# Substitutions in a minibinder against an ArsR family transcriptional regulator

Target, an ArsR family transcriptional regulator: MRRSASAAPLFAALGDEVRLRLVARLCREGPLSITHLTAGSHVSRQAVTKHLRVMEQAGLMRSTRRGRESHWQLDPHRLDHARRYLDQISSQWDDALARLRRFVED

Starting binder: SSEEEKKREIRELLKRLLDAKKKIDSRTDTSLEKVEKEGDEEALEELLFILDFYEEMAEFREKILSADDPDELLKYAQEAVDFIDKVMDS

The two are predicted to dock like this:
Amino acid sequence: MRRSASAAPLFAALGDEVRLRLVARLCREGPLSITHLTAGSHVSRQAVTKHLRVMEQAGLMRSTRRGRESHWQLDPHRLDHARRYLDQISSQWDDALARLRRFVED
Amino acid sequence: SSEEEKKREIRELLKRLLDAKKKIDSRTDTSLEKVEKEGDEEALEELLFILDFYEEMAEFREKILSADDPDELLKYAQEAVDFIDKVMDS
Repeated sequence: MRRSASAAPLFAALGDEVRLRLVARLCREGPLSITHLTAGSHVSRQAVTKHLRVMEQAGLMRSTRRGRESHWQLDPHRLDHARRYLDQISSQWDDALARLRRFVED
Repeated sequence: SSEEEKKREIRELLKRLLDAKKKIDSRTDTSLEKVEKEGDEEALEELLFILDFYEEMAEFREKILSADDPDELLKYAQEAVDFIDKVMDS
């Protein structure tokens, strides 16, 4: 059986502590501008912008222009992909568990 | 017989693996819900832990699937449970 394993873009983009915090904040308060996202953070505006671009390229974030500033928010369907990925990985264990079950029942 | 004792040991390990899978599946569902509804940062960290857990467990899964005899099967099932006990004991 071929393992259908592609890391969900969500988890690949969340492998960084700063990006994880940006995601959490945007879930609660988005859409937000870079100015608002930088306020109260431990990193520079340039770092926030870089992280947002990484997440945008991974399909986790999208931006909408409002006047002179872009506002950022989570793509509304990103968690659907994460849910499917985790369900797939969990179900892959069913065949190993069945292997053990067959041994003890035979 | 020795094979019947190995079956008993593997049966106990299977029960523990099933219990762990149920716990992880429940934690996954709960964490996804919290992220969707609340933007919960701890729930995001939990999802990253769950991903790391599955990546580490993948080797044990492959070993169990590839085991050719009862001694290997018992060994690999025990290694998987030992890892689970180490990381989920909290």

None of these binders has been made or assayed, and all structures and binding effects are computed predictions.

## Round 1: L32F and E41L

Binder L32, in helix 1, packs against target R83, and E41, in helix 2, against target A24. With L32F and E41L, the binder is predicted to bind better, and this becomes the template. F32 reaches target A82, R83 and L86, while L41 covers L20, R21 and A24. Broader nonpolar contact probably helps, though neither substitution can be credited alone.

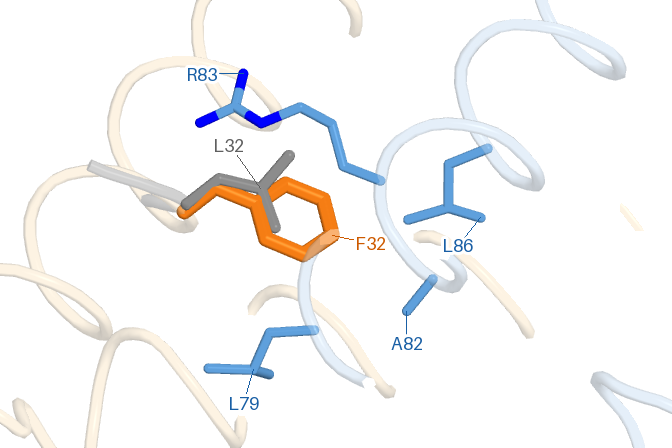
L32F with target L79, A82, R83 and L86, showing the old side chain in gray, the new in orange and target residues in blue. Dashes in these pictures mark polar contacts in a single prediction; the text goes by what most predictions agree on, which may be fewer bonds.

## Round 2: L44V

Binder L44, in helix 2, rests on target L20, V23 and A24. As a result of L44V, predicted affinity decreases, and the template stays. Valine touches target L14 and L20 but loses V23 and A24, suggesting that it is too short to fill the site.

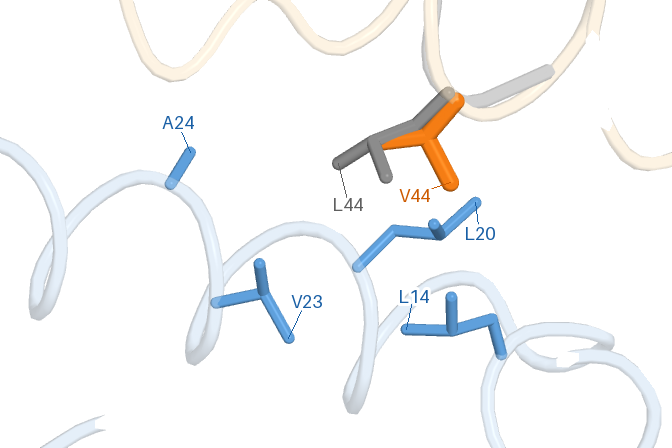
L44V with target L14, L20, V23 and A24.

## Round 3: E3R and D29S

In helix 1, binder E3 grazes target F103, while D29 pairs with target R83 near the like-charged D87. In the modelled complex, E3R with D29S is affinity-neutral and is not kept. R3 packs against F103, and S29 sheds both the salt bridge and the repulsion, which may cancel out.

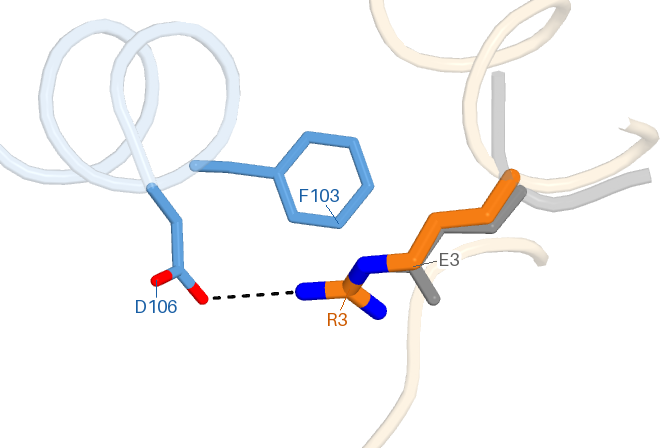
E3R with target F103 and D106.

## Round 4: L18E and A77S

Binder L18, in helix 1, brushes target L97 and R101, and A77, in helix 3, contacts target L100. With L18E and A77S, expected binding is about the same, so the template stands. E18 packs against L97 and forms a salt bridge with R101, perhaps offset by serine's reduced contact with L100.

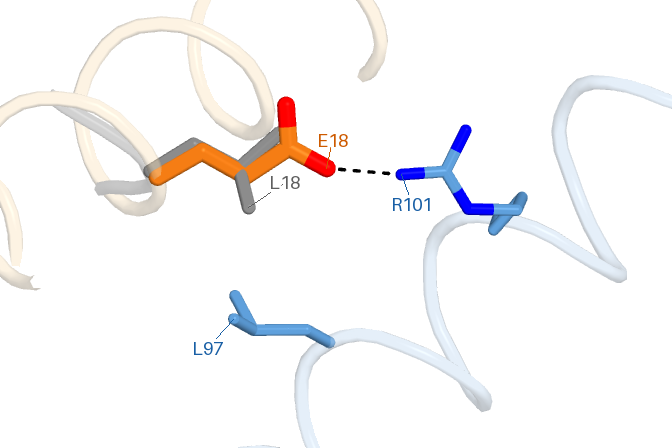
L18E with target L97 and R101.

## Round 5: F32Y and L48F

Binder F32 covers target A82, R83 and L86, and L48, in helix 2, meets target L14 and L20. After F32Y and L48F, computed affinity decreases, and both are dropped. Y32 trades A82 and L86 for L79, while F48 lies against target R19, V23, M55 and L60. The larger side chains may disturb the fit together, but their shares are unresolved.

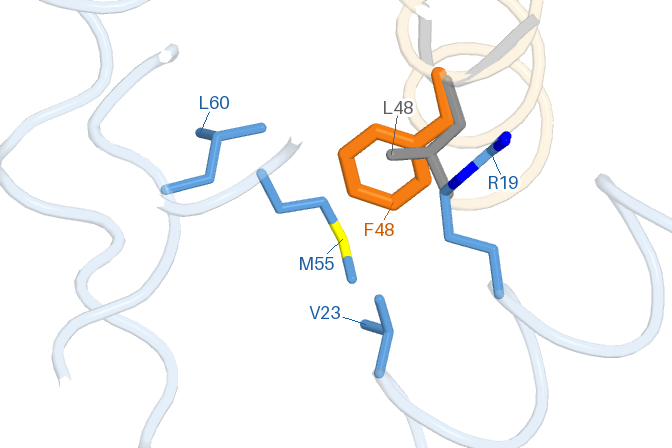
L48F with target R19, V23, M55 and L60, the old binder laid onto the new pose.

## Round 6: I10L and K21Q

In helix 1, binder I10 touches target L100, F103 and V104, while K21 hydrogen-bonds to target S90 and pairs with D94. I10L with K21Q is predicted to be affinity-neutral, leaving the template unchanged. L10 loses L100. Q21 hydrogen-bonds to D94 and the S90 backbone, so a neutral polar group may stand in for the charge.

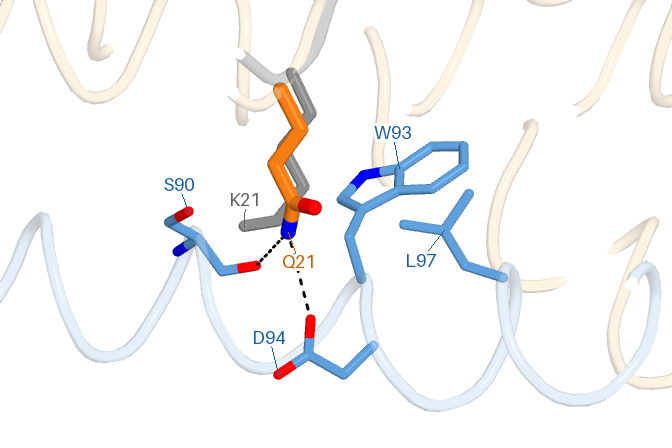
K21Q with target S90, W93, D94 and L97.

## Round 7: L14W

Binder L14, in helix 1, packs against target L97, L100 and R101. With L14W, the binder is expected to bind about as well as before, and leucine stays. Tryptophan keeps these partners and hydrogen-bonds to the L97 backbone, but binder K7 and L17 lose some packing, possibly erasing any gain.

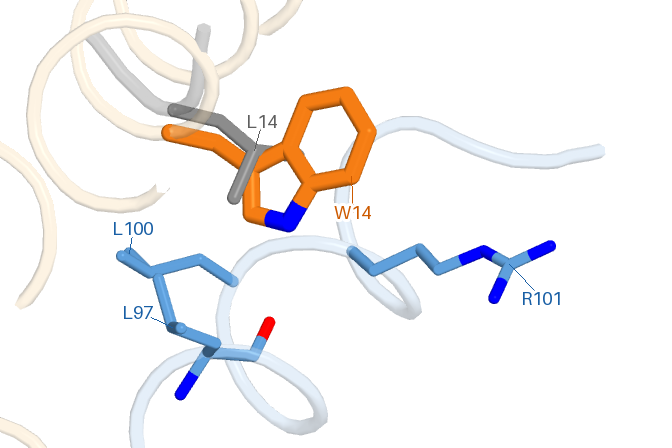
L14W with target L97, L100 and R101.

## Round 8: E38I

Binder E38, at the end of helix 1, lies just within reach of target R28. Following E38I, predicted affinity holds, and the template is retained. Isoleucine makes equally little contact, so this position appears peripheral.

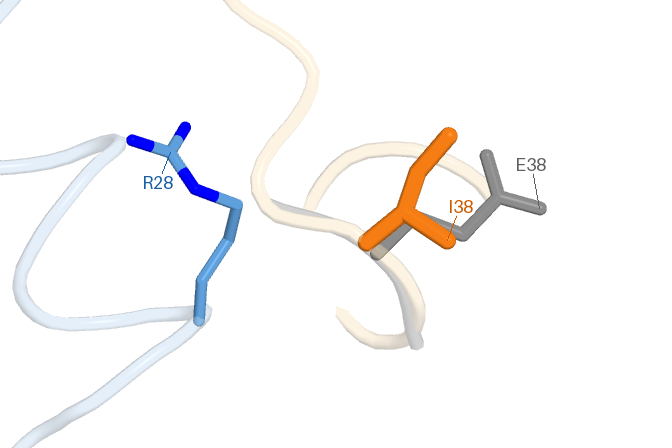
E38I with target R28.

## Round 9: F32E

Binder F32 lies on target A82, R83 and L86. In the modelled complex, F32E is an affinity-neutral change and is not adopted. The pose shifts, and E32 forms a salt bridge with R83 near the like-charged target D80. Binder D40 also pairs with target R78. These charge pairs may compensate for lost packing, so the ring appears replaceable.

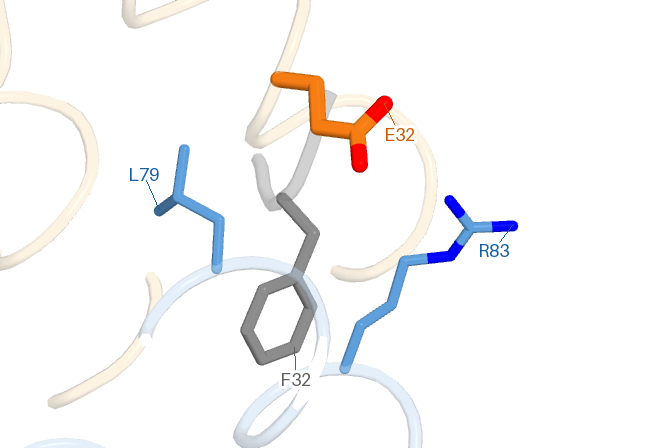
F32E with target L79 and R83, the old binder laid onto the new pose.

## Round 10: E45R

Binder E45, in helix 2, contacts target L20. With E45R, the binder is predicted to bind better and becomes the new template. Arginine keeps L20 and adds a salt bridge to target E17, which probably outweighs its proximity to the positive target R21.

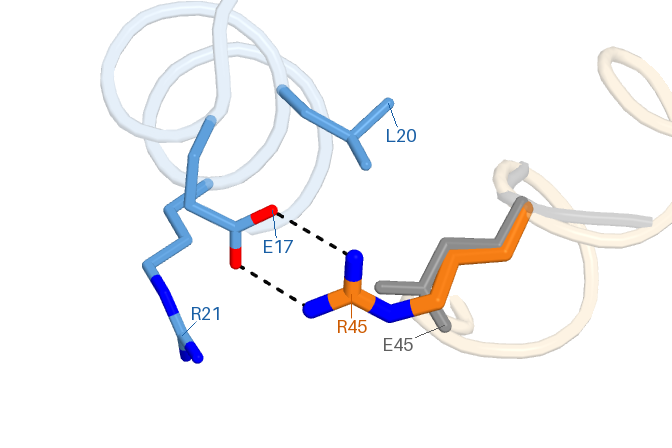
E45R with target E17, L20 and R21.

## Round 11: L14A and R61I

Binder L14 meets target L97, L100 and R101. R61, in helix 2, packs against target Q92 and W93, hydrogen-bonds to the Q92 backbone and pairs with D95. After L14A and R61I, computed affinity holds, and neither is kept. A14 retains only L100, and I61 only the packing. New contacts from binder L18, A20 and K21 to target L97 and W93 may compensate.

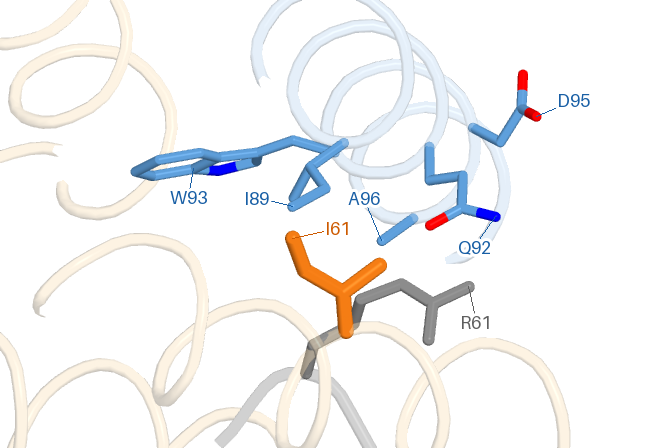
R61I with target I89, Q92, W93, D95 and A96.

## Round 12: L51N and L65M

In helix 2, binder L51 touches target F11, Y85 and L86, and L65 touches target D95 and A96. L51N with L65M is predicted to be affinity-enhancing, and both enter the template. N51 keeps only F11, and M65 has the same partners as leucine. Binder L18 and K21 gain packing on target L97 and W93, but the contacts do not clearly explain the improvement.

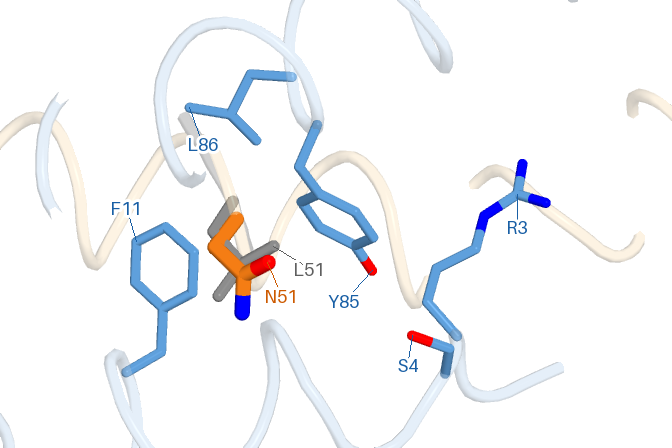
L51N with target R3, S4, F11, Y85 and L86.

## Round 13: K21R and L48P

Binder K21 engages target S90, W93 and D94, while L48 rests on target F11, L14 and L20. With K21R and L48P, expected binding is about the same, and the template stands. R21 preserves the D94 salt bridge. Proline, usually unfavorable within a helix, retains only L14, but binder L47 picks up target F11 and L14, perhaps filling in.

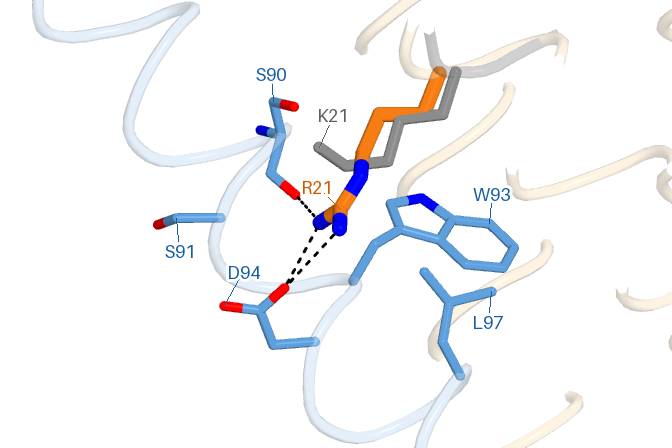
K21R with target S90, S91, W93, D94 and L97.

## Round 14: L48F and M57A

In helix 2, binder L48 contacts target F11, L14 and L20, and M57 contacts target W93. As a result of L48F and M57A, predicted affinity holds, and the template is unchanged. F48 meets target L14 and G15, and A57 still reaches W93. Phenylalanine sits differently than in round 5, so its effect seems to depend on context.

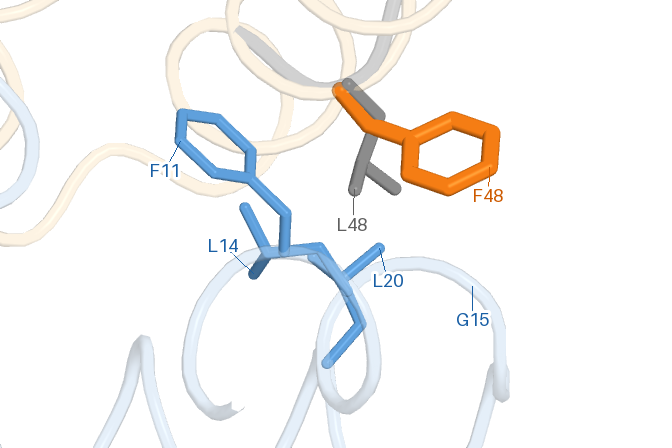
L48F with target F11, L14, G15 and L20.

## Round 15: L41P and N51L

Binder L41 covers target L20, R21 and A24, and N51 touches target F11. In the modelled complex, L41P with N51L is strongly affinity-reducing and is discarded. P41 keeps only A24, and the backbone hydrogen bond from binder G39 to target R28 disappears. L51 regains target Y85 and L86. Since earlier templates carry L51, proline is the likelier main cause, though it is not tested alone.

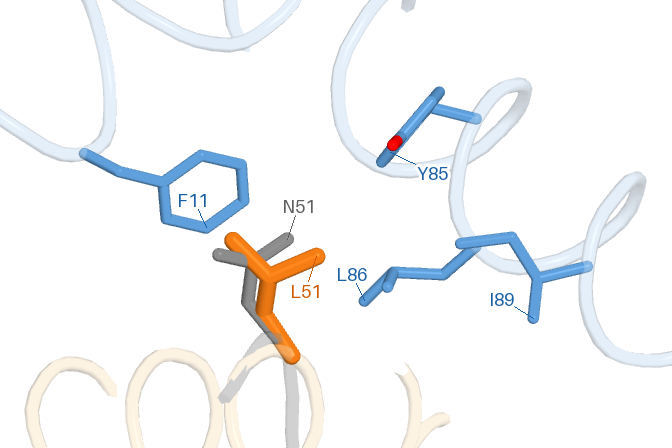
N51L with target F11, Y85, L86 and I89.

## Round 16: F32E and I64E

Binder F32 packs against target A82, R83 and L86, and I64, in helix 2, against target W93, A96 and L100. With F32E and I64E, the binder is predicted to bind worse, and the template stays. E32 pairs with R83 near the like-charged target D87, while E64 pairs with target R99 but loses W93. F32E alone is neutral on an earlier template, which suggests that the cost comes from placing a charge on the nonpolar patch beside position 64.

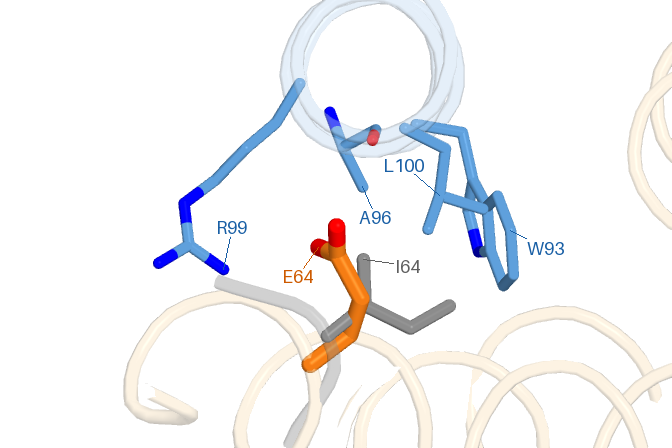
I64E with target W93, A96, R99 and L100.

## The resulting design and what the target favors

The best design is the round 12 template, carrying L32F, E41L, E45R, L51N and L65M. It is predicted to bind far better than the starting binder, with a confidently modelled interface.

Final binder: SSEEEKKREIRELLKRLLDAKKKIDSRTDTSFEKVEKEGDLEALRELLFINDFYEEMAEFREKIMSADDPDELLKYAQEAVDFIDKVMDS

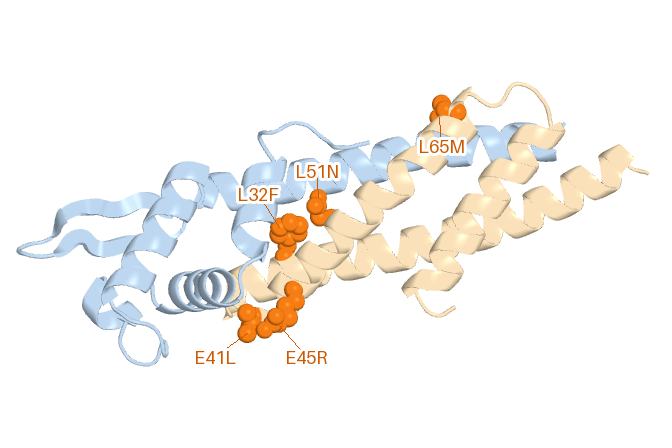
The final complex, with the target in pale blue, the binder in pale orange and side chains that differ from the start as orange spheres.

The predictions favor nonpolar coverage of two target surfaces. Around target L20, V23 and A24, they favor leucine at binder positions 41 and 44, with arginine at 45 reaching target E17. Along target W93, L97, L100, F103 and V104, the contacts come largely from nonpolar binder residues, including I10, L14, I64 and L73, although position 14 accepts a range of sizes.

Between these surfaces, binder position 21 accommodates lysine, arginine or glutamine facing target S90 and D94, and position 32 can meet target R83 with phenylalanine or glutamate. N51 and M65 are favored as a pair, for unclear reasons.

The predictions argue against shortening binder L44 to valine. Less certainly, because each is tested only in combination, they disfavor proline at 41, glutamate at 64, and tyrosine at 32 together with phenylalanine at 48. A new salt bridge does not by itself ensure better predicted binding, particularly where it displaces nonpolar packing.